The target was isomaltosyltransferase (ctsY) from Sporosarcina globispora.

Target sequence: VEYEAEFGVQSGVSTNTNHAGYTGTGFVDGFETLGDNVAFDVSVKAAGTYTMKVRYSSGAGNGSRAIYVNNTKVTDLALPQTTSWDTWGTATFSVSLSTGLNTVKVSYDGTSSLGINFDNIAIV

Starting antibody Fv, numbered sequentially along each chain: VH: EVQLVESGGGLVQPGRSLRLSCAASGFTFDDYAIHWVRLAPGKGLEWVSGISWDSGSIGYADSVKGRFTISRDNAKNSLYLQMNSLRAEDTALYYCAKDVKEQKESYAFDVWGQGTTVTVSS VL: QSVVTQPPSASGSLGQSVTISCTGTSSDVGGYEYVSWYQQHPGKAPKLMIFYVSKRPSGVPDRFSGSKSGNTASLTVSGLQAEDEADYYCSSYAGSNLVFGGGTKLTVL

Predicted complex (target, then binder):
Amino acid sequence: VEYEAEFGVQSGVSTNTNHAGYTGTGFVDGFETLGDNVAFDVSVKAAGTYTMKVRYSSGAGNGSRAIYVNNTKVTDLALPQTTSWDTWGTATFSVSLSTGLNTVKVSYDGTSSLGINFDNIAIV
Amino acid sequence: EVQLVESGGGLVQPGRSLRLSCAASGFTFDDYAIHWVRLAPGKGLEWVSGISWDSGSIGYADSVKGRFTISRDNAKNSLYLQMNSLRAEDTALYYCAKDVKEQKESYAFDVWGQGTTVTVSS
Amino acid sequence: QSVVTQPPSASGSLGQSVTISCTGTSSDVGGYEYVSWYQQHPGKAPKLMIFYVSKRPSGVPDRFSGSKSGNTASLTVSGLQAEDEADYYCSSYAGSNLVFGGGTKLTVL
Repeated sequence: VEYEAEFGVQSGVSTNTNHAGYTGTGFVDGFETLGDNVAFDVSVKAAGTYTMKVRYSSGAGNGSRAIYVNNTKVTDLALPQTTSWDTWGTATFSVSLSTGLNTVKVSYDGTSSLGINFDNIAIV
Repeated sequence: EVQLVESGGGLVQPGRSLRLSCAASGFTFDDYAIHWVRLAPGKGLEWVSGISWDSGSIGYADSVKGRFTISRDNAKNSLYLQMNSLRAEDTALYYCAKDVKEQKESYAFDVWGQGTTVTVSS
Repeated sequence: QSVVTQPPSASGSLGQSVTISCTGTSSDVGGYEYVSWYQQHPGKAPKLMIFYVSKRPSGVPDRFSGSKSGNTASLTVSGLQAEDEADYYCSSYAGSNLVFGGGTKLTVL
């Protein structure tokens, strides 16, 4: 299931369309202030380990964003540099989710780096 | 200390040319987009042109397209504006201005120079 | 040609709030979130007050706030102080270029 960043709950960030190749209706940038994030309500039928994929662009270098599940930080996800701001990469990691509703956040915190363009997440 | 210093302004007749320079110091020049913005009497601020950190993206206001050329020399930490076929309406104080974001656009300018005056008059 | 419109003037008394509007189209203010506000005192370079619609750079007091609805962005200055008297300009990305509003002269009464 794909969750578009522009349809997540945005705190301190913005949806823009000035670079090609995003899915849906845009991408999110503007991660400038600690705590800026996009949150998603992810519902799963069974507790377990899932694969999370983050689609992003990082034209300025190797970036990172913190991932939170139910208000607990679970990783600092590396977002390796993309060839340009019009090319998109996918960063993948394993995430533990509880049965039912989970709040998943892609966040700029004290360990995060660089500006990035955030397109979507997928939970598989 | 982050600084931008413009030079090259002056009084010229219509139809003539000027080349403006902007010298940057105190930051890694080739990480930032840099723009020219002018302040004209009675018209306020007007964006003139911008160039990305790697010169891969360049833009011009419609009022200057075909007449002005922006360029940068990252080895010399310098931005240039070649202004050809000058008109009276190009009379303004010309600023160079730095985008706030490293190697990413925001179109927001956190550092400005003091400006250099261009007067186009017969 | 993108055109962004600001009122030519605004005023308020010390301690009050003033809101300055910046109206464009779906091709600029309404279409992108790259909206900024600048304060300019006479004889000085512009100072960035707000970017990304609502973000304050370090050192800008929180009595300056920005917002956007539809094709209109707004700068609100609360708790007006004498030093807030200046010209204020908005800017917006417009797809191939950047556009500034015509400026608003804010007078503190």

All structures and binding effects described here were computed, and experiments would be needed to confirm them.

Round 1 tested VH K101->Y in CDR-H3, where the lysine lay against target E32 and formed a salt bridge with it. With this mutation, the binder was predicted to bind far less avidly. The tyrosine could not be placed reliably, so one can only infer that it gave up the charge pair without supplying a useful replacement. The starting design remained the baseline.

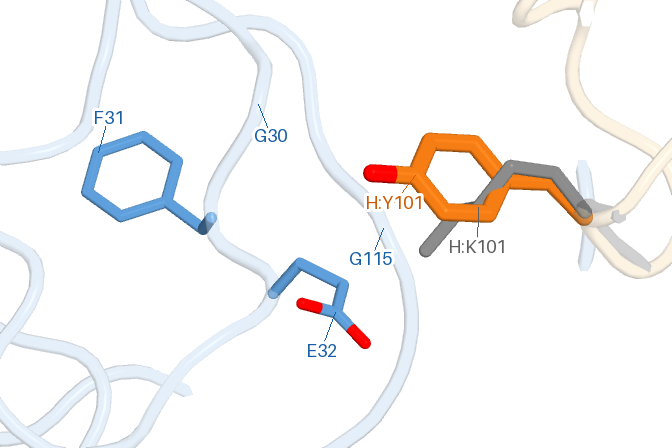
VH K101->Y beside target G30, F31, E32 and G115, with the old side chain gray, the new one orange and the target residues blue. Dashes in these pictures mark polar contacts in a single prediction; the description keeps to bonds found in a majority of the models.

Round 2 tested VL Y34->Q in CDR-L1. The tyrosine rested on target N16, N18 and D29 and hydrogen-bonded to N18 and D29. With the mutation applied, predicted binding was greatly reduced, and the baseline stood. No dependable binding arrangement emerged. Glutamine can form hydrogen bonds too, but it probably could not replace a rigid ring that both covered the surface and positioned a hydroxyl group.

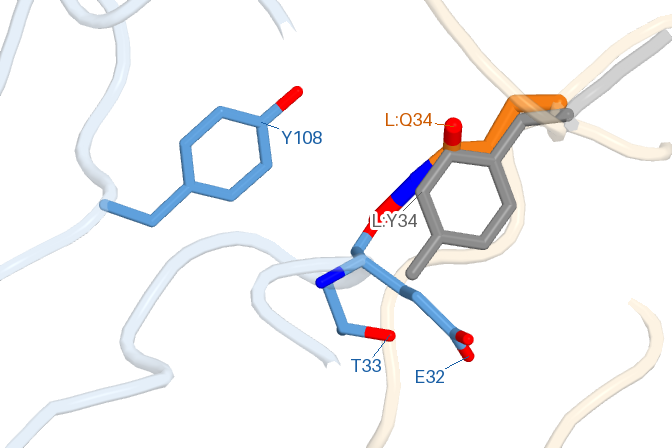
VL Y34->Q, with the old binder laid onto the new pose and target E32, T33 and Y108 drawn.

Round 3 tested VH K101->W, again replacing the lysine that paired with target E32. Introducing tryptophan was expected to raise binding, and this variant became the baseline. The indole lay against target G30 and hydrogen-bonded to E32. Nearby, VL Y34 gained a hydrogen bond to target N16, while VL Y52 left target E32 to touch V13 and bond to the S14 backbone. Since tyrosine had fared poorly at VH 101, the benefit probably came from the particular shape of the indole and the placement of its NH, rather than from aromatic character alone.

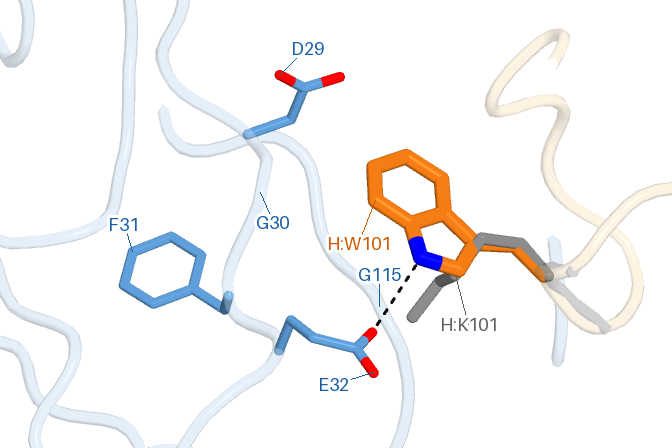
VH K101->W with target D29, G30, F31, E32 and G115.

Round 4 tested VH Q103->K/VL Y32->Q. The CDR-H3 glutamine touched target A60 and bonded through its backbone to W85, while the CDR-L1 tyrosine leaned on target N18. With both mutations, the binder was predicted to bind much as before, and neither was kept. VH K103 still touched A60 but lost the bond to W85. VL Q32 stayed against N18 and added hydrogen bonds to target T17 and the backbone of T17 and N18, while VL Y34 lost its bond to target N16. These gains and losses may have offset each other.

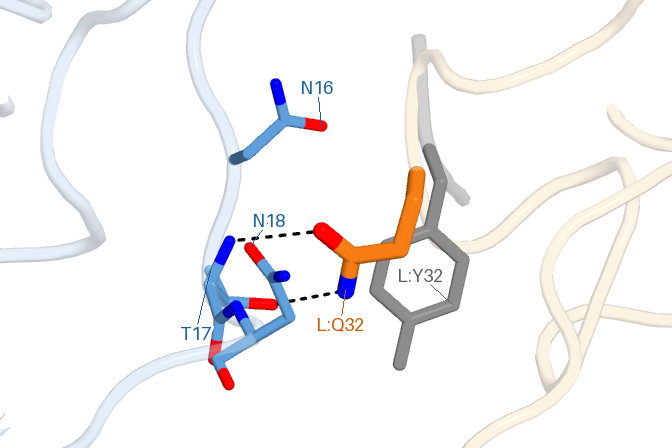
VL Y32->Q with target N16, T17 and N18.

Round 5 tested VL Y52->H in CDR-L2. This tyrosine spanned target V13, S14, D29 and G30, hydrogen-bonding to the D29 side chain and the backbone of S14 and D29. With histidine in place, computed binding was sharply reduced, so the tyrosine stayed. The modelled complex was too uncertain to assign contacts. A smaller ring plausibly could not bridge the two stretches of target chain.

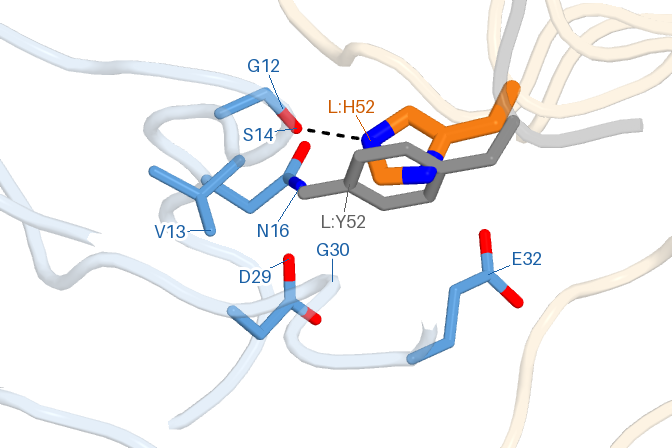
VL Y52->H with target G12, V13, S14, N16, D29, G30 and E32.

Round 6 tested VH Q103->R, at the glutamine that contacted target A60 and W85. Introducing arginine was expected to leave binding about the same, and the baseline was unchanged. The arginine lay against A60 and hydrogen-bonded to its backbone, but the bond to W85 disappeared. VH W53 also reached target A60. Trading one hydrogen bond for another apparently brought little net benefit.

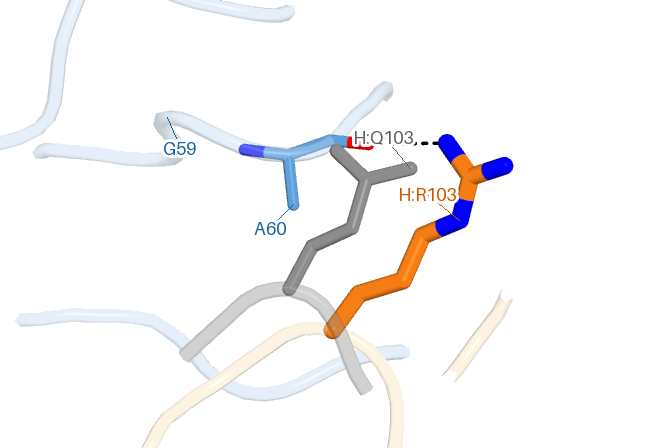
VH Q103->R with target G59 and A60.

Round 7 tested VH W53->F/Q103->A. The CDR-H2 tryptophan rested against target W85, and the glutamine contacted both A60 and W85. With these smaller residues, the binder was predicted to bind about as avidly as the baseline, which was retained. VH F53 touched target A60 instead of W85, and VL Y52 lost contact with target V13. VH A103 preserved both the A60 contact and the backbone bond to W85, suggesting that neither required a long side chain.

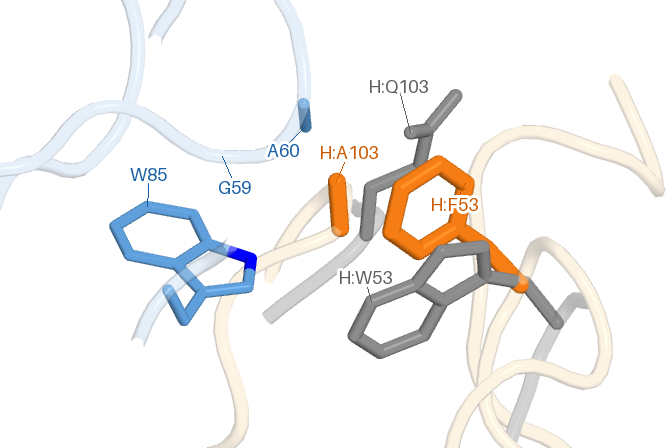
VH W53->F/Q103->A with target G59, A60 and W85.

Round 8 tested VH Q103->R/VL E33->N. The glutamine sat by target A60 and W85, while the CDR-L1 glutamate touched target S14 and N16 and bonded through its backbone to N16. With the pair applied, predicted binding was slightly enhanced, and both mutations entered the baseline. VH R103 touched A60 without bonding to W85. VL N33 no longer lay against N16, but it kept the backbone bond and the S14 contact and added a hydrogen bond to the backbone of target T15. Because the arginine alone had been neutral, the asparagine probably supplied the small gain, either by itself or in combination.

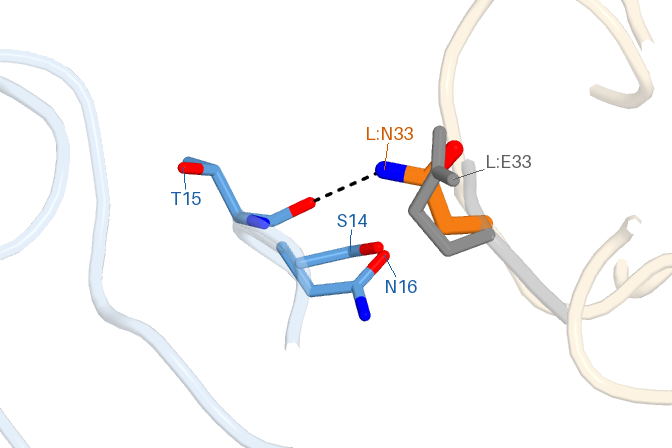
VL E33->N with target S14, T15 and N16.

Round 9 tested VL Y34->W. By now the tyrosine both touched and hydrogen-bonded to target N16, N18 and D29. Introducing tryptophan was expected to lower binding greatly, and the mutation was dropped. No trustworthy pose was obtained. Taken with the glutamine result, this suggested that the polar patch suited tyrosine's combination of ring size and hydroxyl group, which neither an amide nor a larger ring reproduced.

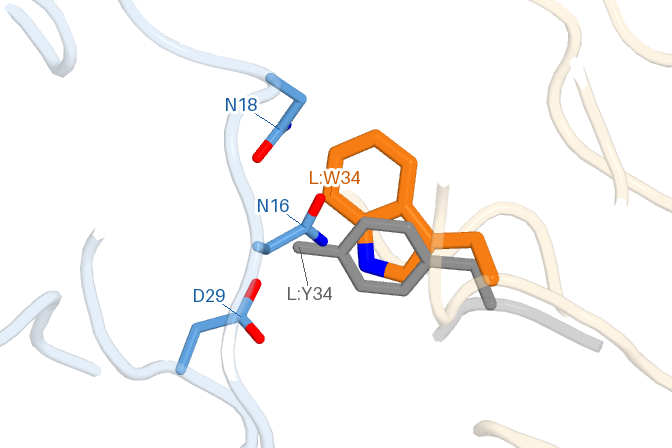
VL Y34->W with target N16, N18 and D29.

Round 10 tested VL N33->Q, lengthening the residue that touched target S14 and bonded to T15 and N16. With glutamine, the binder was predicted to bind much as before, so the asparagine remained. VL Q33 lost the T15 bond but lay against S14 and N16 and kept its backbone bond to N16. Contacts shifted elsewhere too, including a new one between VH E102 and target L114. The T15 bond therefore seemed dispensable, and removal of the negative charge may have mattered more in round 8.

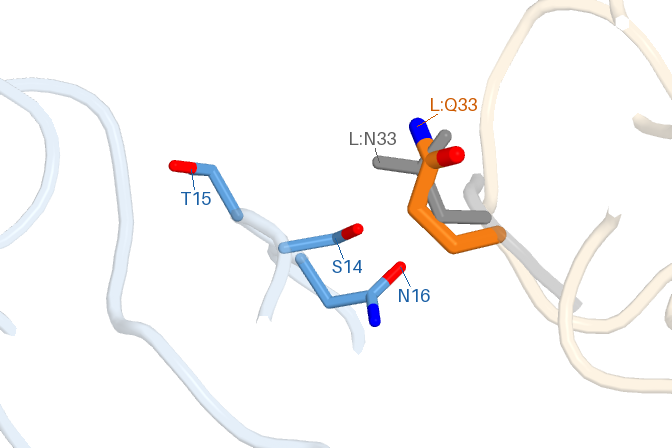
VL N33->Q with target S14, T15 and N16.

Round 11 tested VH E102->F in CDR-H3, where the baseline glutamate made no consistent contact with the target. With the mutation applied, computed binding was greatly enhanced, and the variant became the baseline. The phenyl ring settled against target A60 and L114. VH W53 regained contact with target W85, and VH R103 bonded to W85 through its backbone, although VL K55 lost its packing against target G12 and a salt bridge to E32. The likely explanation was that a hydrophobic ring covered a nonpolar patch poorly suited to a carboxylate.

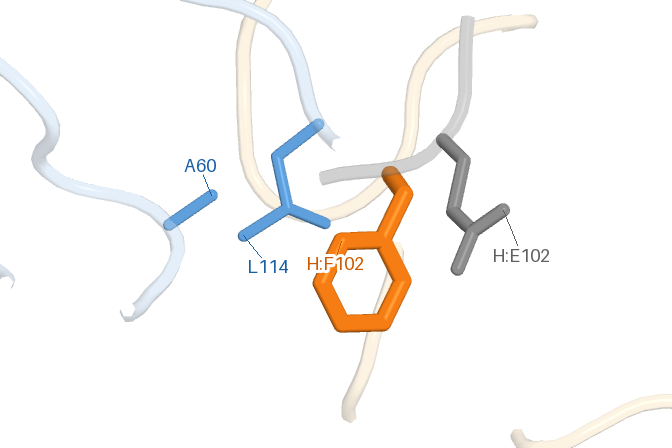
VH E102->F with target A60 and L114.

Round 12 tested VL N33->H, at the asparagine alongside target S14, T15 and N16. Introducing histidine was expected to leave binding essentially intact, and the baseline stood. The histidine touched and hydrogen-bonded to S14 and kept the backbone bond to N16, but lacked the T15 bond. VH K104 also came to rest against target D29. VL position 33 thus appeared to accept several polar, largely uncharged side chains.

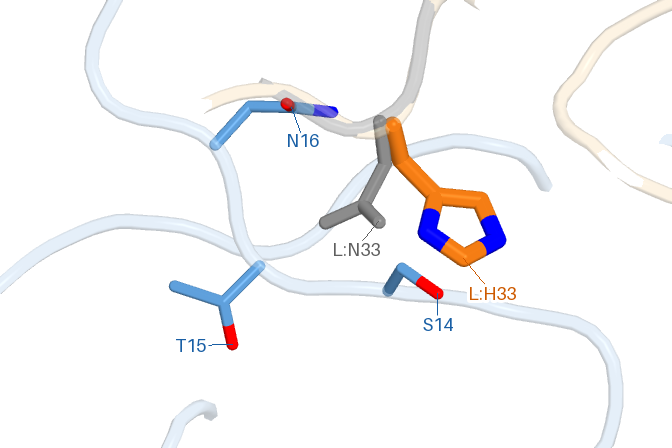
VL N33->H with target S14, T15 and N16.

Round 13 tested VH R103->W, where the arginine touched target A60 and bonded through its backbone to W85. With tryptophan, the binder was predicted to bind far less avidly, so the arginine was kept. VH W103 made the same contacts, but VH F102 lost target A60, VH K104 lost target G115, and VL K55 lost its bond to the backbone of target G30. The bulky indole may have displaced its neighbours, since its own contacts did not explain the drop.

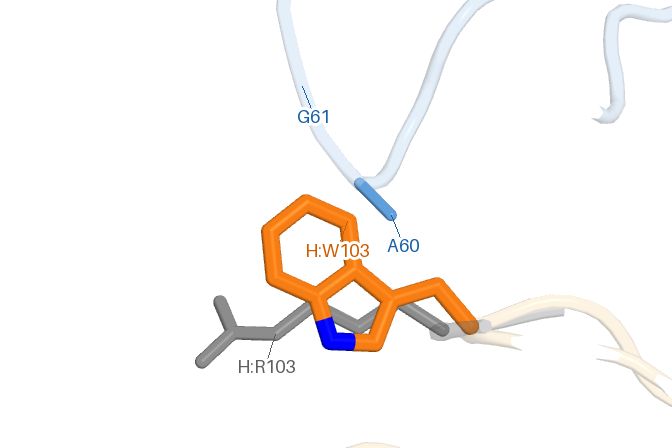
VH R103->W with target A60 and G61.

Round 14 tested VL K55->S in CDR-L2. The lysine formed a salt bridge with target D36, lay against E32 and hydrogen-bonded to the backbone of G12 and G30. With serine in place, predicted binding was reduced, and the mutation was not kept. Serine bonded only to target E32, and VH K104 lost contact with target G115. The short, neutral side chain presumably lacked the reach and charge to maintain the lysine's network.

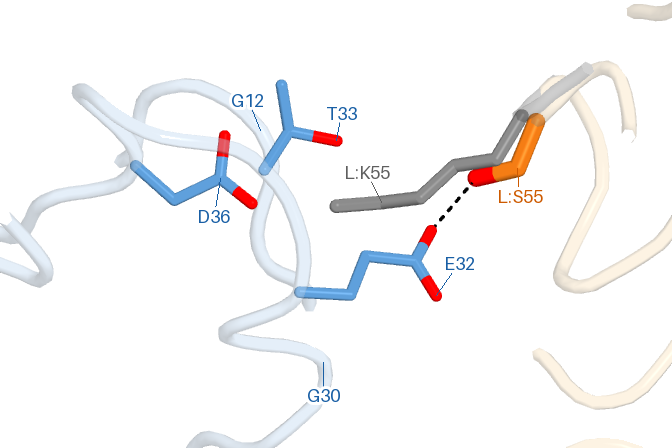
VL K55->S with target G12, G30, E32, T33 and D36.

The best design overall was the round 11 variant, which carried VH K101->W/E102->F/Q103->R and VL E33->N. It was predicted to bind far better than the starting Fv, and its interface was modelled with confidence.

Final sequence: VH: EVQLVESGGGLVQPGRSLRLSCAASGFTFDDYAIHWVRLAPGKGLEWVSGISWDSGSIGYADSVKGRFTISRDNAKNSLYLQMNSLRAEDTALYYCAKDVWFRKESYAFDVWGQGTTVTVSS VL: QSVVTQPPSASGSLGQSVTISCTGTSSDVGGYNYVSWYQQHPGKAPKLMIFYVSKRPSGVPDRFSGSKSGNTASLTVSGLQAEDEADYYCSSYAGSNLVFGGGTKLTVL

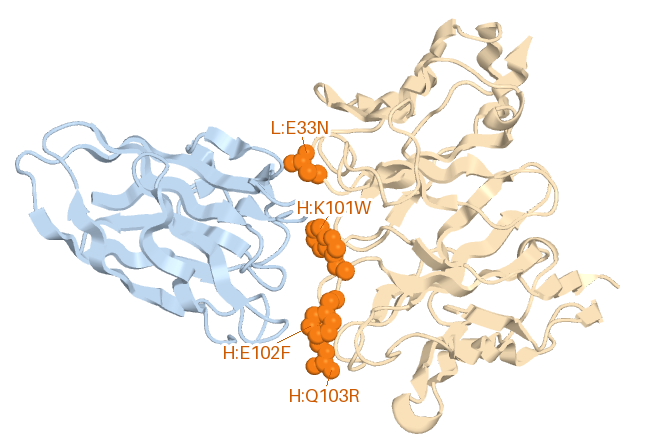
The whole final complex, with the target pale blue, the binder pale orange and the side chains that differ from the start as orange spheres.

Against this target, the predictions favored aromatic residues closely matched to their sites. In CDR-H3, that meant tryptophan at VH 101 against target G30 and E32, and phenylalanine at VH 102 over target A60 and L114. Tyrosines at VL 34 and VL 52 suited the polar surface around target S14, N16, N18 and D29, and a long, positive side chain at VL 55 reached target D36. VH K104 paired with target D29 and contacted W85, G115 and N117, although its importance was never tested by mutation.

There was more freedom at VL 33, where asparagine, glutamine and histidine performed alike, and at VH 103, which appeared to tolerate small or flexible residues. The predictions argued against tyrosine at VH 101, tryptophan at VH 103 beside F102, shortening VL K55 to serine, and replacing VL Y34 or Y52 with residues that offered only part of tyrosine's chemistry.